Designing an antibody Fv against bacterial dihydrolipoyl dehydrogenase

Target sequence: MSESIKLIYKILKILEQSMDYPEFDVDRLSPEALGISASRRDALLEMLLKKGYIDGIEVKKYIGDKYNTVIGIENIKITIDGLEYLEDNSLMKKAANLAKGIAEIVS

Starting Fv, numbered sequentially along each chain: VH: QVQLVQSGAEVKKPGSSVKVSCKASGGTSNSYFLSWVRQAPGQGLEWMGRIITSYGTANYAQKFQGRVTITADKSTSTAYMELSSLRSEDTAVYYCARGLGGGEESLLGFAYWGQGTLVTVSS VL: DIQMTQSPSSVSASVGDRVTITCRASQGSSLYLAWYQQTPGKAPKLLIYAASTLQSGVPSRFSGSGSGTDFTLTISSLQPEDFATYYCQQKYLRKYTFGPGTKVDIK

The predicted pose of the binder on its target:
């Protein structure tokens, strides 16, 4: 529960900071870089898309698959609602002993 | 703790192809990035490309685009690099390499290297 | 693809000398700047990643610095085992590029 919320915050923070660059480094959101399974990464992105916190990706359902697949991740972007979510939840970092780790991810 | 073991040396004729394998052991069940790097005799290191094992997606250096194919078989923990249309200039030691650990560190530098595979291209 | 340069291409030095090697990357960030040591006949060894972080087991006489496009590897007091070729490496988006190398020879 709190681990998924931490990942959601991390994903949105990465996207907010990538706005300074003309191209997005999709490796930062890879299952490998987030340390999660591909199905969990895609599920989190689908949830964020449905909440309107991100945009630019597509969700494709393959016959026989338990979970949908995200495509077009290179076009991912944060929305105004996503930025407001980050602002409203910035106080979650007050309890985080890993603020330095988050700063390294975004630098 | 992670070990990368490559297939043995090969001698090839110009115009043929070579496929080098890289078997990983000692790691836990993570998806990972794996790169191929070559070094011609007396020359520097040359990154050829990499694969993302979670999706099987590969990216290549422009110099090798169209001649190199990198694949992985997750069931055997083995990655492959195939270089086609070989020329004498392709004579080199070919290395596989991967990043430090899981998570963000997997992107930061190649901590684990295979022993290298000498590929000699001669007529 | 990234353009990488290293300076000098070679240096002759004595045990105990301070050796400085510079690297310029046309794109990328300090987060993805790495340094490698290679002795003849062996695979490269990771020395430094994220521009300044020492890899586990690397002696403290090695240090890295720099930001933007310019980076430096320093060996504070050269030891006999340090005679080798040194490479920088940068990642930009999904691709890596090695610098051309700097050979450190015994004087």
């Amino acid at each position: 529960m709190s681990e998924s919320i931490k990942l959601i915050y991390k994903i949105l923070k990465i996207l907010e900071q990538s706005m300074d660059y003309p191209e997005f480094d999709v490796d930062r959101l890879s299952p490998e870089a987030l340390g999660i399974s591909a199905s969990r990464r895609d599920a989190l992105l689908e949830m964020l898309l449905k909440k309107g916190y991100i945009d630019g990706i597509e969700v494709k359902k393959y016959i026989g698959d338990k979970y949908n697949t995200v495509i077009g991740i290179e076009n991912i972007k944060i929305t105004i609602d996503g930025l407001e979510y980050l602002e409203d939840n910035s106080l979650m970092k007050k309890a985080a002993n890993l603020a330095k780790g988050i700063a390294e991810i975004v630098s | 703790q992670v070990q990368l073991v490559q297939s043995g040396a090969e001698v090839k004729k110009p115009g043929s192809s070579v496929k080098v394998s890289c078997k990983a052991s000692g790691g836990t069940s993570n998806s990972y990035f794996l790169s191929w790097v070559r070094q011609a005799p007396g020359q520097g290191l040359e990154w050829m490309g990499r694969i993302i094992t979670s999706y099987g997606t590969a990216n290549y250096a422009q110099k090798f685009q169209g001649r190199v194919t990198i694949t992985a078989d997750k069931s055997t923990s083995t990655a492959y690099m195939e270089l086609s249309s070989l020329r004498s200039e392709d004579t080199a030691v070919y290395y596989c390499a991967r990043g430090l650990g899981g998570g963000e560190e997997s992107l930061l530098g190649f901590a684990y290297w295979g022993q290298g595979t000498l590929v000699t291209v001669s007529s | 693809d990234i353009q990488m340069t290293q300076s000098p291409s070679s240096v002759s030095a004595s045990v105990g000398d301070r050796v400085t090697i510079t690297c310029r990357a046309s794109q990328g960030s300090s987060l993805y700047l790495a340094w490698y040591q290679q002795t003849p006949g062996k695979a490269p060894k990771l020395l430094i990643y994220a521009a300044s972080t020492l890899q586990s087991g690397v002696p403290s006489r090695f240090s890295g610095s720099g930001s933007g496009t310019d980076f430096t590897l320093t060996i504070s007091s050269l030891q006999p085992e340090d005679f080798a070729t040194y490479y920088c490496q940068q990642k930009y988006l999904r691709k890596y590029t090695f610098g051309p190398g700097t050979k450190v020879d015994i004087k």

All structures and binding outcomes here are computed predictions, and none has been checked by experiment.

Q: In step 1, is heavy-chain G103N predicted to make the starting design, our first reference, a better or a worse binder?

A: Neither; it stays comparable. In CDR-H3, G103 makes a backbone hydrogen bond with target E32. Asparagine gives this up and only brushes target E32 through G35, while heavy-chain L107 loses touch with target A33. That bond seems dispensable, but the swap is not kept.

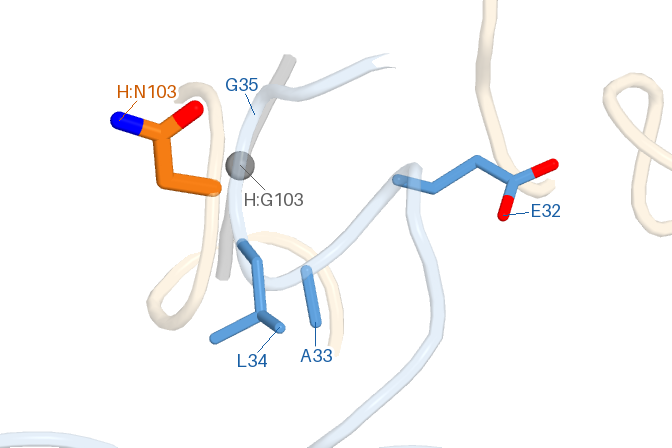
Heavy-chain G103N beside target E32 to G35, with the old side chain gray, the new one orange and the target's residues blue. The close-ups each come from a single predicted structure, whose polar contacts are dashed; the text follows the consensus of the predictions, so the two can differ.

Q: Step 2 combines heavy-chain F33H, Y55F and E104D with light-chain L31F. Is the predicted effect beneficial, detrimental or neutral?

A: Detrimental, and the variant cannot be placed reliably on the target. In the reference, F33 lies against target D27 and E32, Y55 hydrogen-bonds to target R41 and D42, and E104 forms a salt bridge with target R28; L31 has no lasting contact. Removing a hydroxyl, shortening an acid or making a ring polar could each matter, so no single swap takes the blame.

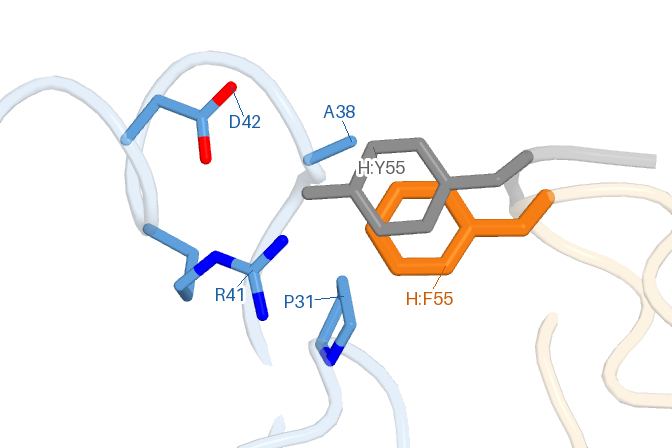
Heavy-chain Y55F with target P31, A38, R41 and D42.

Q: True or false: step 3, heavy-chain F33Y, is predicted to bind less tightly than the reference.

A: True, and no dependable binding position emerges. This CDR-H1 ring rests against target D27 and E32. Tyrosine adds only a hydroxyl, which suggests there is little room for a polar tip here.

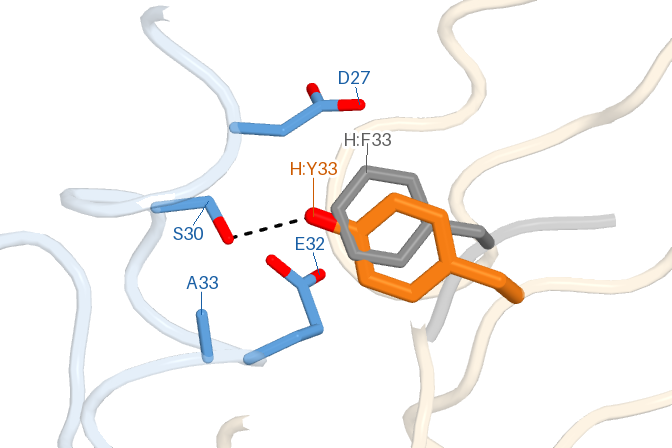
Heavy-chain F33Y with target D27, S30, E32 and A33.

Q: Does step 4, light-chain Y92K, give a better or a worse binder in the prediction?

A: A worse one, with an uncertain placement. Y92 in CDR-L3 only grazes target E23, so its contacts do not explain the loss. Lysine might seem a natural partner for that acid, but the ring may be supporting the loop's shape.

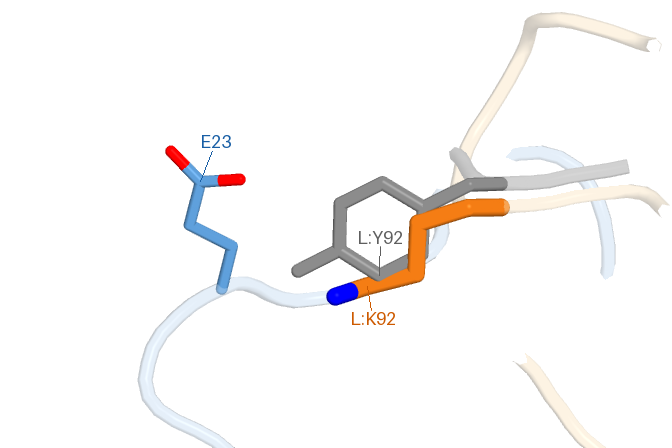
Light-chain Y92K near target E23.

Q: Which label fits the prediction for step 5, light-chain L31D: beneficial, detrimental or neutral?

A: Neutral. Neither side chain at this CDR-L1 position holds on to the target. Neighboring light-chain Y32 moves its hydrogen bond from target D25 to R28, apparently an even trade, and the reference stands.

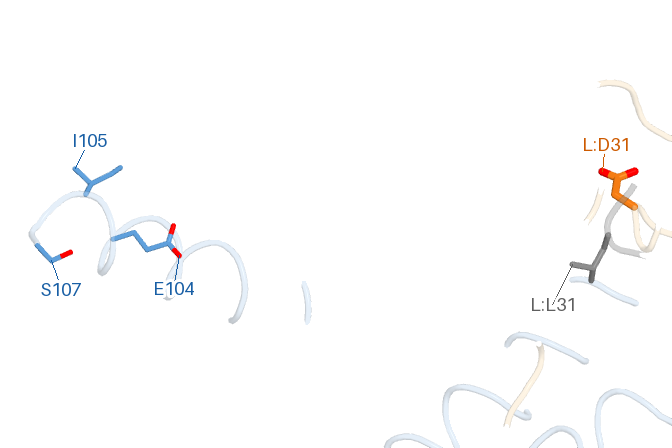
Light-chain L31D with the target's E104, I105 and S107.

Q: True or false: step 6, light-chain S29Q, lowers predicted affinity.

A: False; it raises it. Serine makes no stable contact from this spot in CDR-L1, whereas the longer glutamine reaches target Y21. Lying against that ring probably outweighs the lost contact between heavy-chain L107 and target A33. This variant becomes the reference.

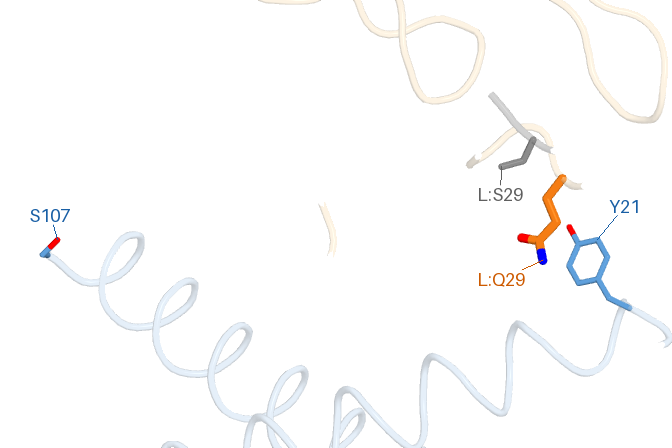
Light-chain S29Q with target Y21 and S107.

Q: Is the modelled binder better or worse after step 7, heavy-chain S31Y?

A: Better. Serine in CDR-H1 touches only target E32, while tyrosine also covers target I36 and S37. Heavy-chain I52 slips off E32, but the broad ring plausibly buries enough surface to compensate. The swap is carried forward.

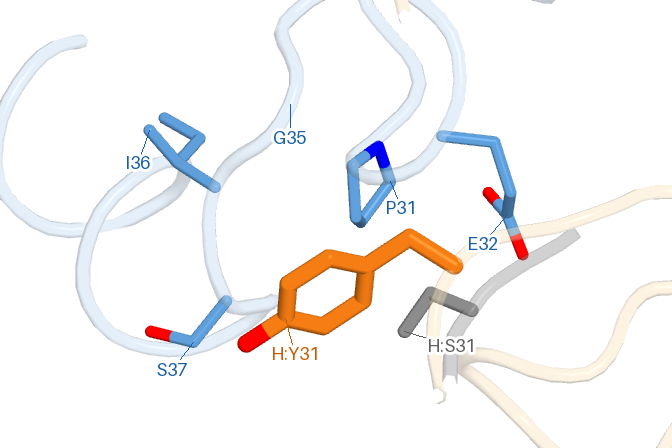
Heavy-chain S31Y with target P31, E32, G35, I36 and S37.

Q: Step 8 joins heavy-chain T53V and S106W with light-chain Y32G and L93M. Is the computed effect beneficial, detrimental or neutral?

A: Strongly detrimental, leaving no trustworthy binding arrangement. Beforehand, the T53 backbone hydrogen-bonds to target E32, S106 skims target E32 and A33, Y32 hydrogen-bonds to target D25, and L93 sits against target E23 and D25. A bulky tryptophan could crowd the interface and glycine could leave a gap, but these effects cannot be separated.

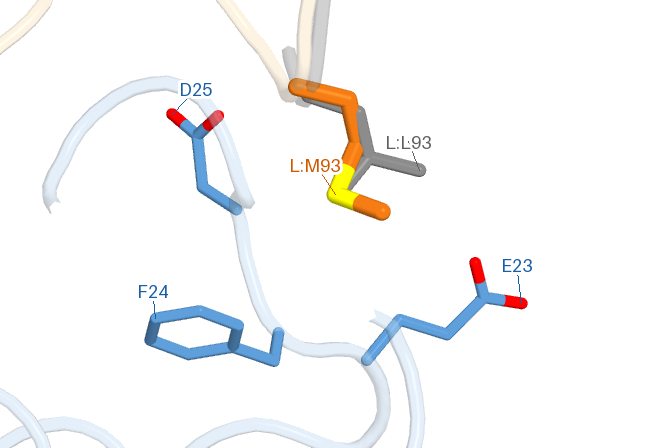
Light-chain L93M with target E23, F24 and D25, the variant laid onto the earlier design's pose.

Q: True or false: step 9, light-chain K91G, is expected to bind less tightly than the reference.

A: True, by a wide margin, and the complex becomes uncertain. K91 in CDR-L3 forms salt bridges with target D25 and D27. Glycine leaves these acids without that positive charge and may loosen the loop too, so the lysine looks like an anchor.

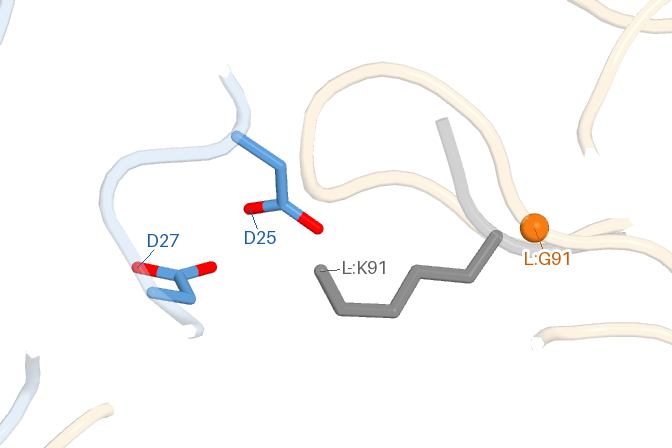
Light-chain K91G with target D25 and D27.

Q: Would step 10, heavy-chain Y31W, be predicted to yield a better or a worse binder?

A: A worse binder. Tryptophan keeps target E32 and S37 but loses I36, although heavy-chain I52 returns to E32. Since tyrosine beats both serine and tryptophan, the ring's fit seems to count for more than sheer size.

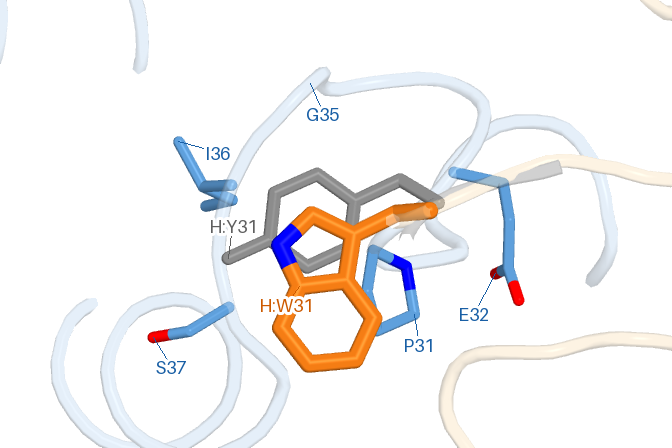
Heavy-chain Y31W with target P31, E32, G35, I36 and S37.

Q: Choose a predicted label for step 11, light-chain Y32F: beneficial, detrimental or neutral.

A: Beneficial. The CDR-L1 tyrosine hydrogen-bonds to target D25; phenylalanine instead lies against both D25 and R28. Aromatic faces pair well with arginine, and dropping the hydroxyl may let the ring settle closer. This is the new reference.

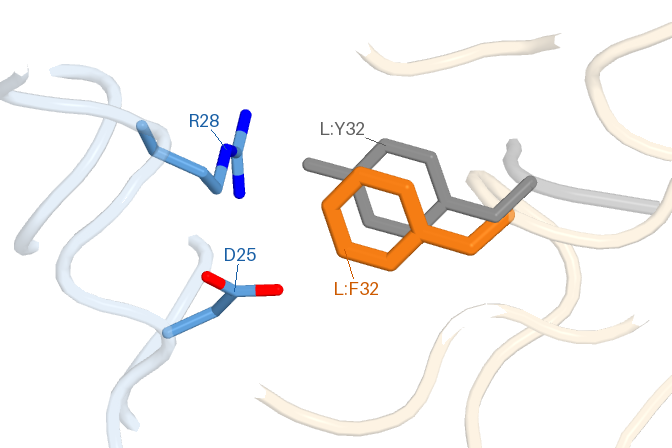
Light-chain Y32F with target D25 and R28.

Q: True or false: step 12, light-chain F32L, weakens predicted binding.

A: True. Leucine hardly reaches target D25 and loses R28, and the salt bridge from heavy-chain E104 to R28 disappears as well. Being hydrophobic is apparently not enough: a flat ring may help hold the arginine in place. F32 stays.

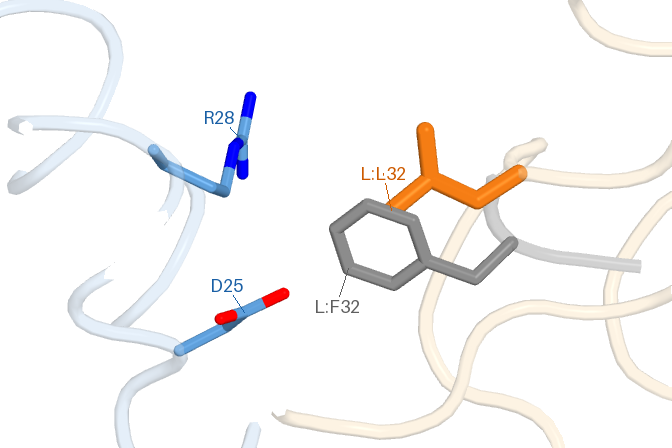
Light-chain F32L with target D25 and R28.

Q: In step 13, does heavy-chain G102D make a better or a worse binder, as modelled?

A: Neither; the two are comparable. Glycine in CDR-H3 has a faint contact with target E32, and aspartate has no consistent partner. Heavy-chain E104 gains a salt bridge with target K10, without a net benefit, and the swap is set aside.

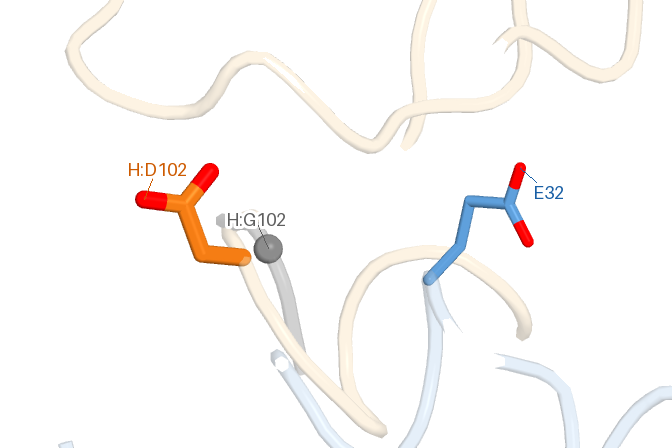
Heavy-chain G102D near target E32.

Q: Is step 14, heavy-chain Y55S, computed to be beneficial, detrimental or neutral?

A: Neutral. Y55 in CDR-H2 rests on target P31 and A38 and hydrogen-bonds to R41, and serine loses all of this. Heavy-chain Y31 shifts from target I36 to P31, perhaps partly compensating, and light-chain R94 leaves target V26. Y55 seems less important than its contacts imply, though the reference is unchanged.

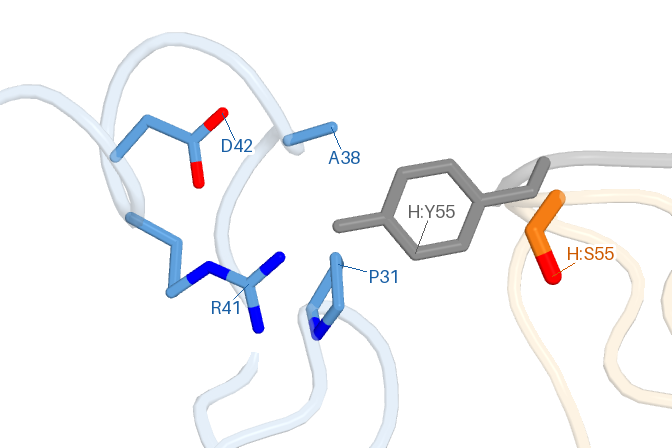
Heavy-chain Y55S with target P31, A38, R41 and D42.

Q: True or false: step 15, heavy-chain S29F, Y55S and E105L with light-chain R94A, is predicted to bind less tightly than the reference.

A: False; it is predicted to bind more tightly, and all four swaps are kept. Heavy-chain positions 29 and 105 have no regular target contact before or after. S55 only brushes target E32, and A94 trades arginine's contact with target V26 for a glancing one with D27. Heavy-chain I52 regains E32, but heavy-chain Y31 loses target I36 and S37, and heavy-chain T53 loses its backbone bond to E32. These contacts do not explain the gain. Y55S was neutral alone, so the other swaps or the combination presumably matter.

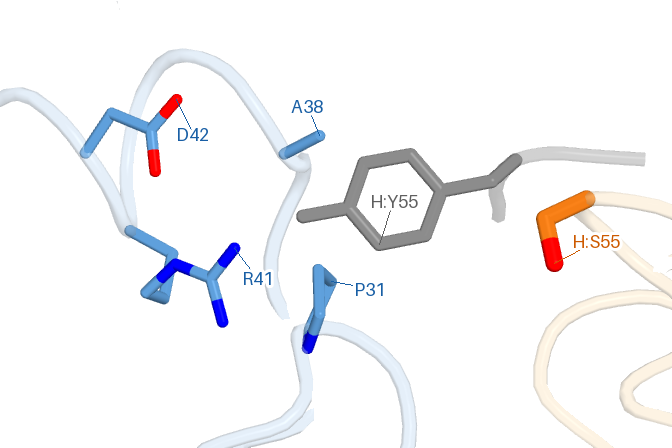
Heavy-chain Y55S with target P31, A38, R41 and D42.

Q: Is step 16, light-chain Q29I, expected to give a better or a worse binder?

A: A far worse binder, with no reliable placement. Glutamine lies against target Y21. Isoleucine is shorter, nonpolar and branched near the backbone, so it may miss that ring or distort CDR-L1. Q29 stays.

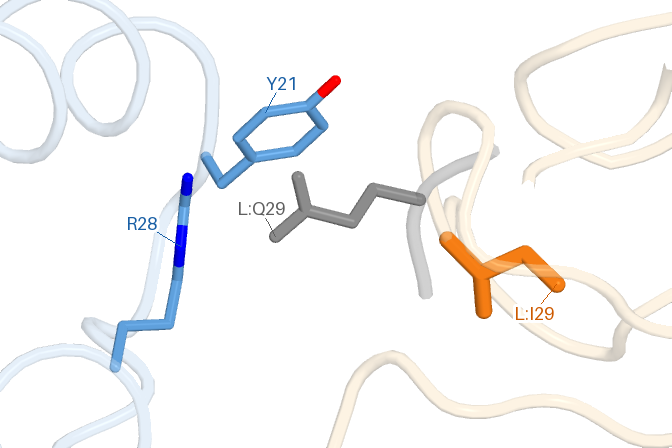
Light-chain Q29I with target Y21 and R28, the variant laid onto the earlier design's pose.

The best design overall comes from step 15 and is predicted to bind far better than the start, with a confidently modelled interface. It carries heavy-chain S29F, S31Y, Y55S and E105L and light-chain S29Q, Y32F and R94A.

Final sequence: VH: QVQLVQSGAEVKKPGSSVKVSCKASGGTFNYYFLSWVRQAPGQGLEWMGRIITSSGTANYAQKFQGRVTITADKSTSTAYMELSSLRSEDTAVYYCARGLGGGELSLLGFAYWGQGTLVTVSS VL: DIQMTQSPSSVSASVGDRVTITCRASQGQSLFLAWYQQTPGKAPKLLIYAASTLQSGVPSRFSGSGSGTDFTLTISSLQPEDFATYYCQQKYLAKYTFGPGTKVDIK

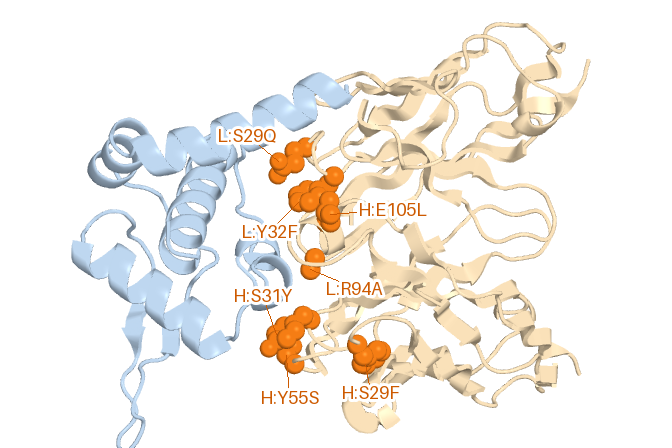
The whole final complex, with the target pale blue, the binder pale orange and side chains that differ from the start as orange spheres.

The predictions favor positive charge facing the target's acidic center: light-chain K91 pairs with D25 and D27, and heavy-chain R50, never varied here, also pairs with D27. Around this they favor well-fitted rings, with heavy-chain F33 on target D27 and E32, heavy-chain Y31 on target E32, and light-chain F32 on target R28. Along the neighboring target loop, they favor light-chain glutamine at 29 against Y21 and tyrosine at 92, which ends up hydrogen-bonded to E23.

Further modelled support comes from heavy-chain I52 and S54 at target E32, the heavy-chain E104 backbone at target A33, heavy-chain L107 across target D27, R28 and A33, and light-chain L93 on target E23 and D25. Heavy-chain 55, 102 and 103 and light-chain 31 each tolerate the single swap tried.

The predictions argue against removing light-chain K91, adding a hydroxyl to heavy-chain F33, enlarging heavy-chain Y31 to tryptophan, replacing the rings at light-chain 32 and 92 with leucine and lysine respectively, or putting isoleucine at light-chain 29.